Reading a helical surface on a MerR family regulator, one substitution at a time

The target is a MerR family transcriptional regulator from an Actinomycetes bacterium, and the sequence shown may be only one domain of it. The binder is a minibinder, a small helical protein of 72 residues. All structures here are computed, and so are all outcomes: each statement about binding comes from structure prediction, and none from a laboratory measurement.

Target sequence: MIENHIRTLLDAPEAGEGAPTLAHIEEMLTAGYARAMAIEGEQWRLQRRIVDIALRLADEYNELQARELRKLARELRAVEEDLVGIRALIRSLRARANEARAA

Starting binder sequence: STEELLKSVDEFLQRLKKHAPDVIKTFGVPKDFLKKVLKDIVHDFFENEITDENKDAVNKLVDKFVDELYSQ

Computed backbone of the complex, before any changes:
Amino acid sequence: MIENHIRTLLDAPEAGEGAPTLAHIEEMLTAGYARAMAIEGEQWRLQRRIVDIALRLADEYNELQARELRKLARELRAVEEDLVGIRALIRSLRARANEARAA
Amino acid sequence: STEELLKSVDEFLQRLKKHAPDVIKTFGVPKDFLKKVLKDIVHDFFENEITDENKDAVNKLVDKFVDELYSQ
Repeated sequence: MIENHIRTLLDAPEAGEGAPTLAHIEEMLTAGYARAMAIEGEQWRLQRRIVDIALRLADEYNELQARELRKLARELRAVEEDLVGIRALIRSLRARANEARAA
Repeated sequence: STEELLKSVDEFLQRLKKHAPDVIKTFGVPKDFLKKVLKDIVHDFFENEITDENKDAVNKLVDKFVDELYSQ
């Protein structure tokens, strides 16, 4: 998981022999943004499906569709948590990169 | 310079495309959604280089990049 690779990089020393290079930080940052983009796309797809099912339930209640809606709601919450998580990691990587540029 | 920034943005967008090819091909998101997401990312990554003077050029580059993706 890219999130774990980012966490490992952030645990490394900020300076000295074990510190990641600026180039490595920027590559991980690019990968982090790519991950965030993927999560946003997944969020959009789930939201679209939820709207579609909600409109069908408003027309005629169906227990199978209601169960699917509850499942999608749980999945959406998990995706939203993932998005918050990757954005926090990106902020930390950006701070690390800015410190490296300023040194 | 603006020309150097636009080159750097293009190279960054190409790197993002390499890391996330399945997102572009498989999610079926609307073009305008991806344009917004990529503009947010580019402005975040290049926050220290983008100014009021060059931001419209950067945004147009992102728009062109996405337009080309959706034309393929």

In the starting model, the binder lays two helices and the loop between them against helical parts of the target. Helix 1 places F12, L16, H19, V23 and F27 along the target's T30, Y33, A34, A38 and G41. The loop sets V29 and P30 against the target's W44. Helix 2 brings F33 to E40 and W44, L34, V37 and L38 to M37, and I41 and F45 to Y33. At its far end, the binder's D44 pairs with the target's Y33 and R94, and E47 also forms a salt bridge with R94. The interface is thus mostly greasy, with a charged cluster at one edge.

Each step below changes the template, meaning the best design so far, and is judged against it.

Step 1. The substitution is D22N, on helix 1 of the binder. State how it alters the interaction between the binder and the target.

Prediction: It leaves the interaction essentially unaltered, so the template stays as it was. D22 has no steady contact with the target, and neither does N22. Removing a negative charge probably matters little where no target residue is in reach. A few contacts shift elsewhere: F27 trades E42 for M37, while L34 and V37 lose M37.

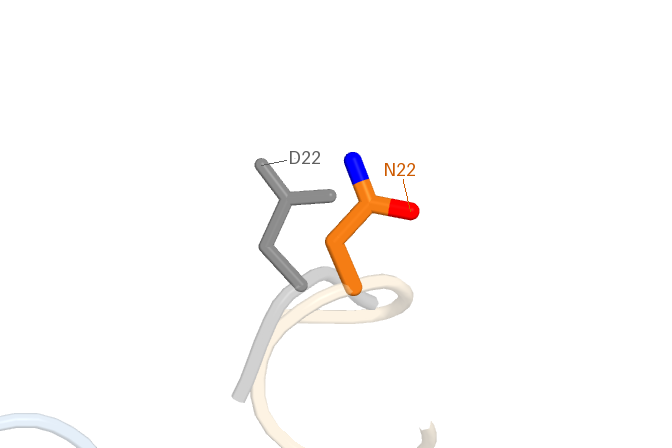
Close-up of D22N, with the old side chain in gray and the new one in orange; the target's residues would be blue, but none is close enough to be drawn. The close-ups each come from a single predicted structure, whose polar contacts are dashed; the text counts only contacts that most of the models share.

Step 2. Two substitutions come together: D44W on helix 2 and N48H in the loop after it. True or false: this variant binds the target less tightly than the template does.

Prediction: True, it binds far less tightly, and the template is kept. D44 had a hydrogen bond to the target's Y33 and a salt bridge with R94, while N48 only grazed N98. In the variant, neither new side chain is placed with confidence. A likely reason is that neutral tryptophan cannot replace the acid's charge pairing with R94, though the two substitutions were not tested apart.

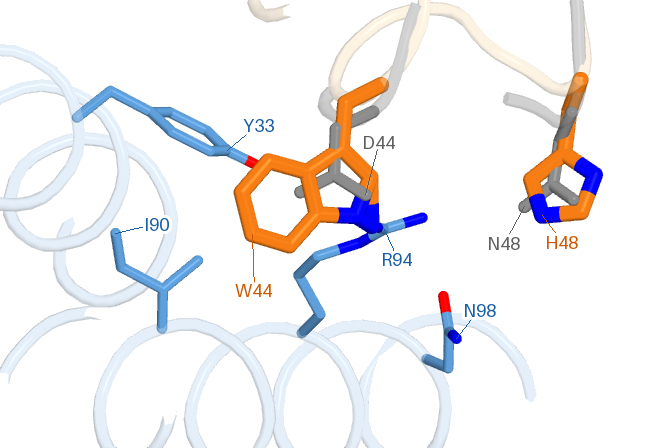
Close-up of D44W and N48H, with the target's Y33, I90, R94 and N98 drawn.

Step 3. The substitution is L16R, in the middle of helix 1. I'm deciding whether to order this variant. Does it bind the target better or worse than the template?

Prediction: Worse; binding drops by a large margin, and L16 stays. L16 packs against the target's T30, Y33 and A34. The model gives R16 no dependable position there. Arginine is longer than leucine and charged, which plausibly suits this mostly nonpolar spot poorly.

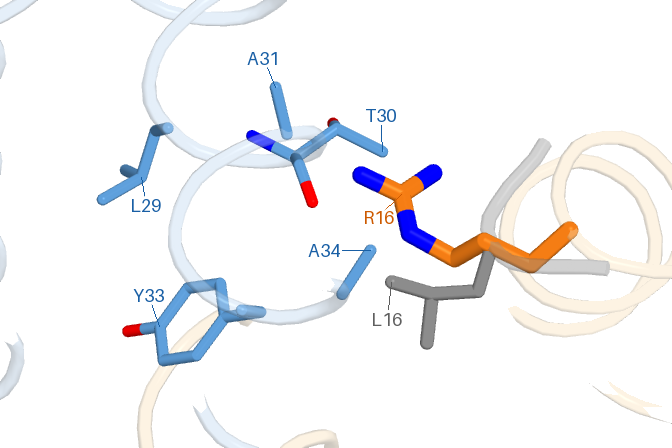
Close-up of L16R, the variant laid onto the earlier design's pose, with the target's L29, T30, A31, Y33 and A34 drawn.

Step 4. R15K on helix 1 is combined with P30M in the loop. Give a verdict on the pair: tighter, looser, or same binding?

Prediction: Looser, and by a lot; the template does not change. R15 made only slight contact with the target's T30, whereas P30 rested on W44. Neither replacement can be located reliably. Methionine is greasy too, but it lacks proline's rigid ring, which may help hold the loop in shape. Since the substitutions came together, the blame cannot be assigned.

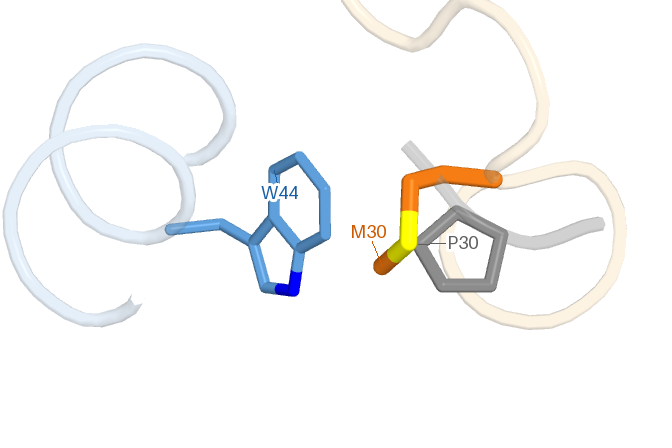
Close-up of P30M, with the target's W44 drawn.

Step 5. H19Y on helix 1 is combined with F45K on helix 2. Does this variant bind the target more tightly than the template does?

Prediction: Yes, more tightly, and both substitutions are carried forward. H19 had a hydrogen bond to the target's E27 and packed on A31 and A34; Y19 keeps only A34. F45 packed on L29 and Y33; K45 stays against Y33, makes a backbone hydrogen bond to it, and gains a salt bridge with E26. That new charge pairing may well help, although K45 also sits near the like-charged R101. I41 now reaches M37 as well. The gain belongs to the pair, not to either change alone.

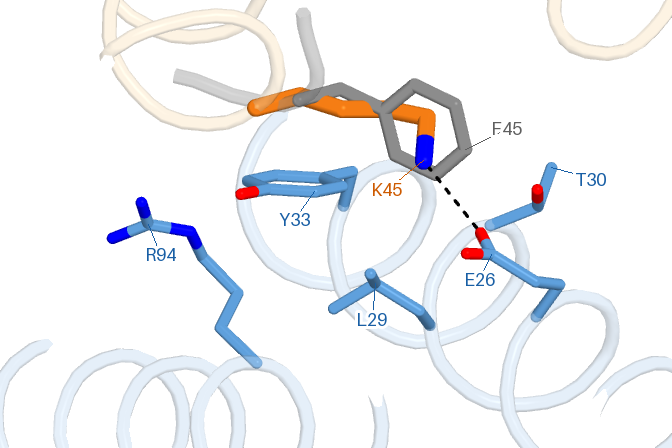
Close-up of F45K, with the target's E26, L29, T30, Y33 and R94 drawn.

Step 6. The substitution is L34M, on helix 2. State how it alters the interaction between the binder and the target.

Prediction: The interaction is enhanced, and M34 joins the template. Both the old and the new side chain pack on the target's M37. Methionine is unbranched and flexible, so it may fit more easily against another methionine. The listed contacts do not show this directly: V29 loses W44 and L38 loses M37, yet the design still comes out ahead.

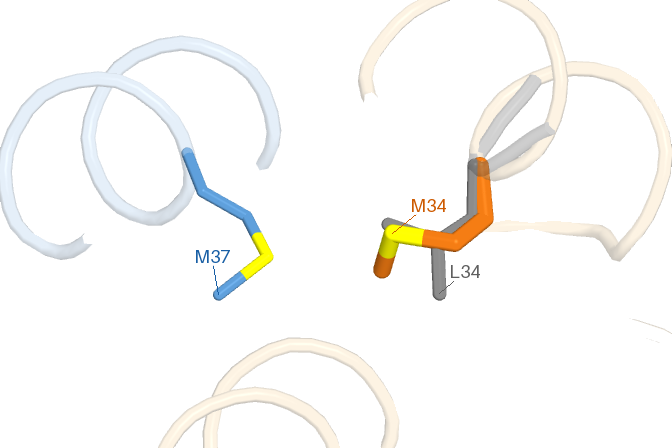
Close-up of L34M, with the target's M37 drawn.

Step 7. The substitution is F12L, near the start of helix 1. True or false: this variant binds the target less tightly than the template does.

Prediction: True, it binds much less tightly, and F12 is retained. In the template, F12 packs on the target's Y33. L12 has no trustworthy placement. Leucine is still greasy but smaller and without an aromatic ring, so it probably covers Y33 less well.

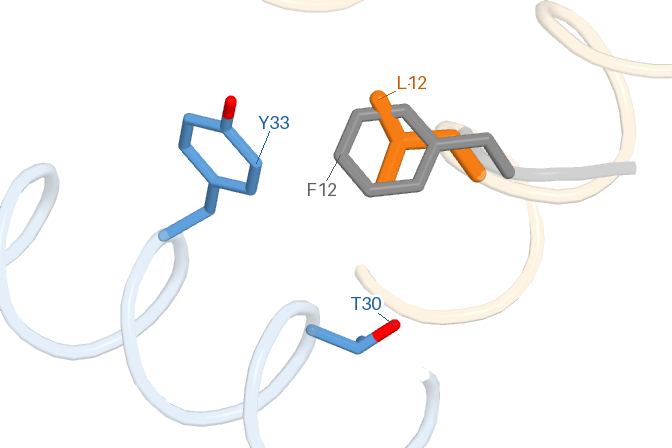
Close-up of F12L, the variant laid onto the earlier design's pose, with the target's T30 and Y33 drawn.

Step 8. The substitution is P30D, in the loop between the helices. I'm deciding whether to order this variant. Does it bind the target better or worse than the template?

Prediction: Worse; binding drops sharply, and P30 remains. P30 lies against the target's W44, and D30 finds no settled place. Aspartate gives up proline's rigid, nonpolar ring, a plausible reason for the loss. Here the loop position is changed alone, so the drop can be tied to it.

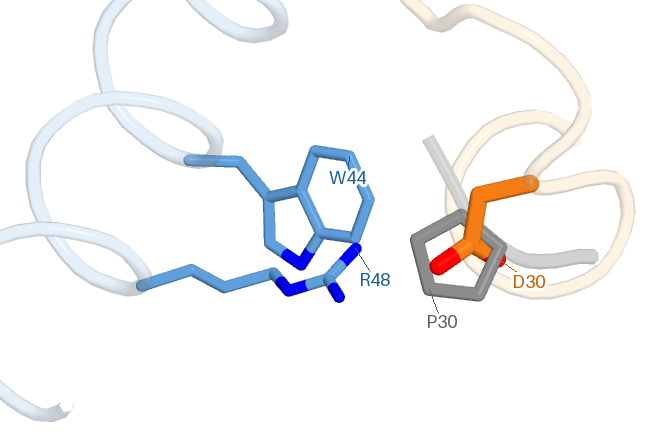
Close-up of P30D, with the target's W44 and R48 drawn.

Step 9. A20L on helix 1 is combined with I41F on helix 2. Give a verdict on the pair: tighter, looser, or same binding?

Prediction: Looser, by a wide margin, so the template stands. A20 packs on the target's M37, and I41 packs on Y33 and M37. Both replacements are larger, and the model is unsure where either goes. Crowding around M37 is a reasonable guess, but the pair does not reveal which substitution does the harm.

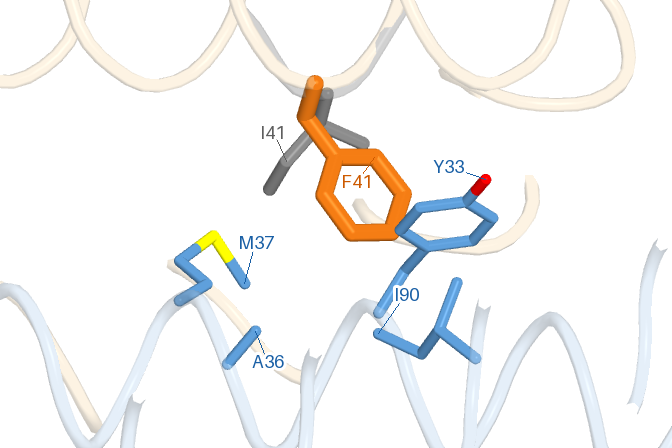
Close-up of I41F, the variant laid onto the earlier design's pose, with the target's Y33, A36, M37 and I90 drawn.

Step 10. The substitution is V29T, in the loop beside P30. Does this variant bind the target more tightly than the template does?

Prediction: No, far less tightly, and V29 is kept. V29 packs on the target's G41 in the template, while T29 cannot be placed with any certainty. The two side chains are close in size, so the likelier problem is the polar hydroxyl that threonine brings to a greasy contact.

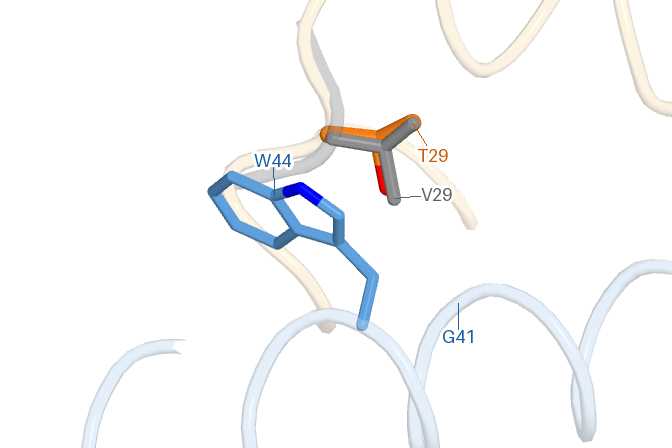
Close-up of V29T, the variant laid onto the earlier design's pose, with the target's G41 and W44 drawn.

Step 11. The substitution is M34I, on helix 2. State how it alters the interaction between the binder and the target.

Prediction: The interaction is greatly diminished, and M34 stays. I34 still packs on the target's M37, so the direct contact survives. Y19 even gains a hydrogen bond to E27 and packing on T30 and A31, while losing A34; A20 loses M37 and F27 loses G41. These contacts do not account for so large a drop. Isoleucine's branched, stiffer side chain may fit less well than methionine's.

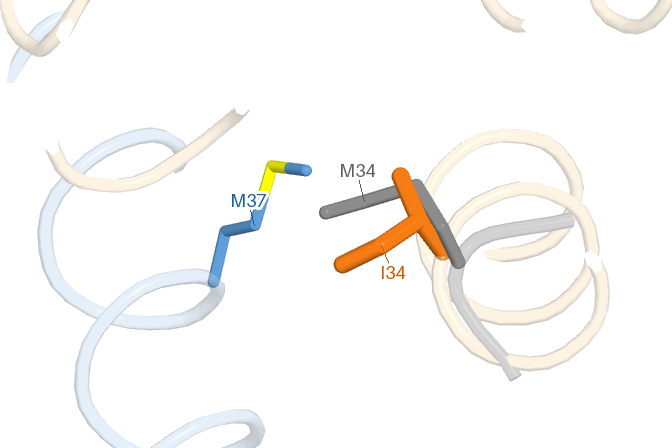
Close-up of M34I, with the target's M37 drawn.

Step 12. F27L, at the end of helix 1, is combined with F33K on helix 2. True or false: this variant binds the target less tightly than the template does.

Prediction: True, it binds far less tightly, and neither change is adopted. F27 packs on the target's G41, E42 and R45, and F33 packs on E40 and W44. Neither L27 nor K33 has a clear position. Two aromatic rings disappear at once, which probably weakens this end of the interface, but their shares cannot be separated here.

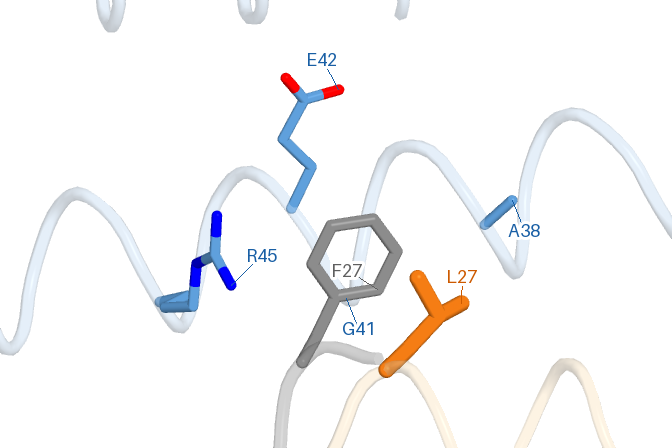
Close-up of F27L, the variant laid onto the earlier design's pose, with the target's A38, G41, E42 and R45 drawn.

Step 13. The substitution is F27K, this time alone. I'm deciding whether to order this variant. Does it bind the target better or worse than the template?

Prediction: Worse; binding drops plainly, and F27 is kept. The aromatic packing on the target's G41, E42 and R45 disappears. K27 shows only a hydrogen bond from its backbone to R45, and A20 loses M37. Losing the ring's broad nonpolar surface is the simplest explanation.

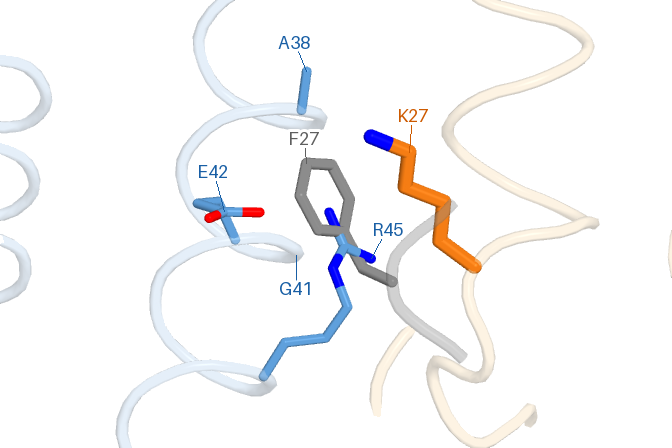
Close-up of F27K, with the target's A38, G41, E42 and R45 drawn.

Step 14. The substitution is I41L, on helix 2. Give a verdict: tighter, looser, or same binding?

Prediction: Looser, by a large margin, so I41 remains. I41 packs on the target's Y33 and M37; L41 keeps Y33 but loses M37. K45 also moves away from the like-charged R101, which would not be expected to hurt. The two side chains are equal in size and greasiness, so shape is the probable difference, though one lost contact hardly explains the scale of the drop.

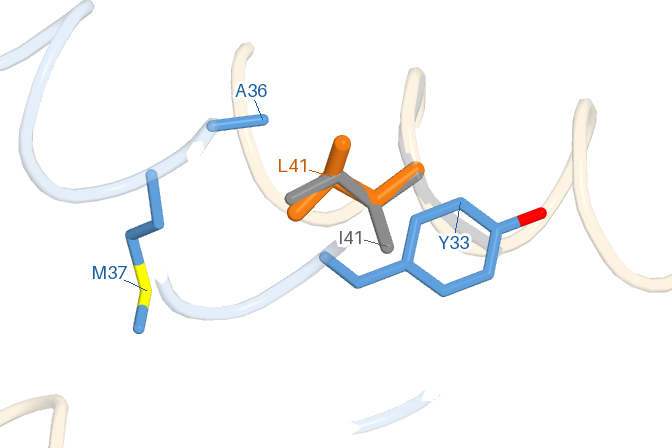
Close-up of I41L, with the target's Y33, A36 and M37 drawn.

Step 15. The substitution is L16F, on helix 1. Does this variant bind the target more tightly than the template does?

Prediction: No, much less tightly, and L16 stays. L16 packs on the target's Y33 and A34, and F16 has no reliable position. Phenylalanine is nonpolar but bulkier than leucine. As arginine is larger too, limited room is an inference that fits both variants tried here.

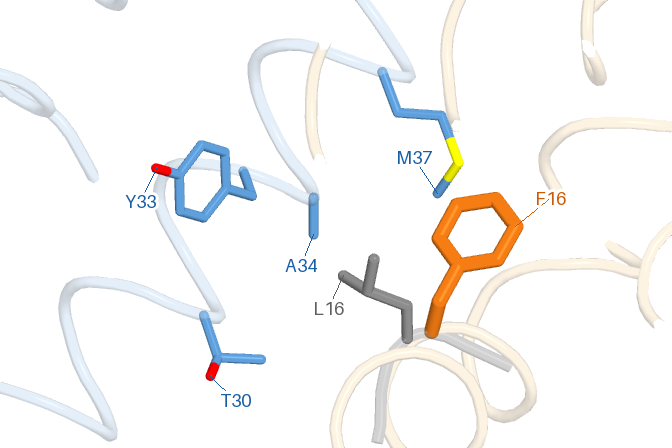
Close-up of L16F, the variant laid onto the earlier design's pose, with the target's T30, Y33, A34 and M37 drawn.

Step 16. The substitution is F33W, at the start of helix 2. State how it alters the interaction between the binder and the target.

Prediction: The interaction is enhanced, and W33 enters the template. F33 packed on the target's E40 and W44; W33 keeps both and adds G41. Tryptophan's larger aromatic surface probably helps. Nearby, V29 exchanges G41 for W44, L16 exchanges Y33 for T30, and V37 gives up M37.

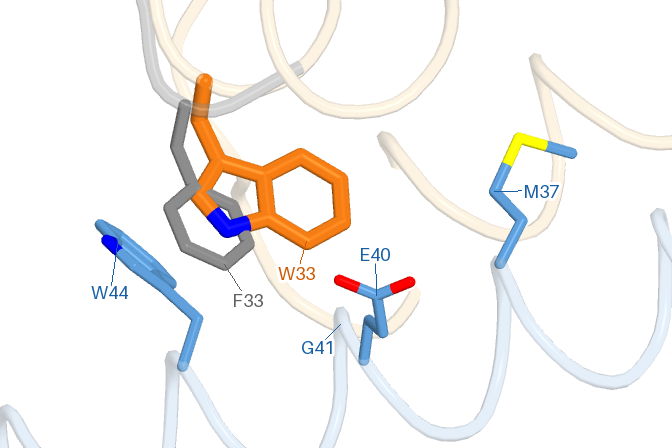
Close-up of F33W, with the target's M37, E40, G41 and W44 drawn.

The best design overall is therefore the starting binder with H19Y, F45K, L34M and F33W. It is predicted to bind far better than the start, and its modelled interface is confident.

Final binder sequence: STEELLKSVDEFLQRLKKYAPDVIKTFGVPKDWMKKVLKDIVHDKFENEITDENKDAVNKLVDKFVDELYSQ

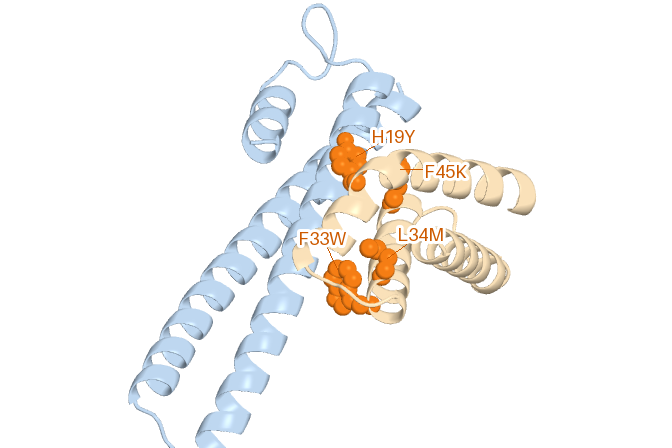
The whole final complex, with the target in pale blue, the binder in pale orange, and the side chains that differ from the start as orange spheres.

What does this target want from a binder? Around the target's W44 and G41, the predictions favor broad aromatic side chains at binder positions 33 and 27: tryptophan beats phenylalanine at 33, and lysine at 27 costs binding. The loop there favors V29 and P30; threonine and aspartate, respectively, are each predicted to do great harm.

Along the target's T30, Y33 and A34, the predictions favor phenylalanine at 12 and leucine at 16, and disfavor larger replacements at 16. Against M37, they favor unbranched methionine at 34 over leucine or isoleucine. Isoleucine at 41 is preferred to leucine, and probably to phenylalanine, which was tried only alongside A20L.

At the charged edge, D44 pairs with the target's R94 and is best kept, though its one replacement came with N48H. K45 pairs with the target's E26 and looks promising, but its benefit is not separated from that of Y19. Position 22, away from the target, tolerates the loss of its charge. Above all, the predictions advise against putting polar or charged groups into the greasy center, and against assuming that one nonpolar side chain can stand in for another.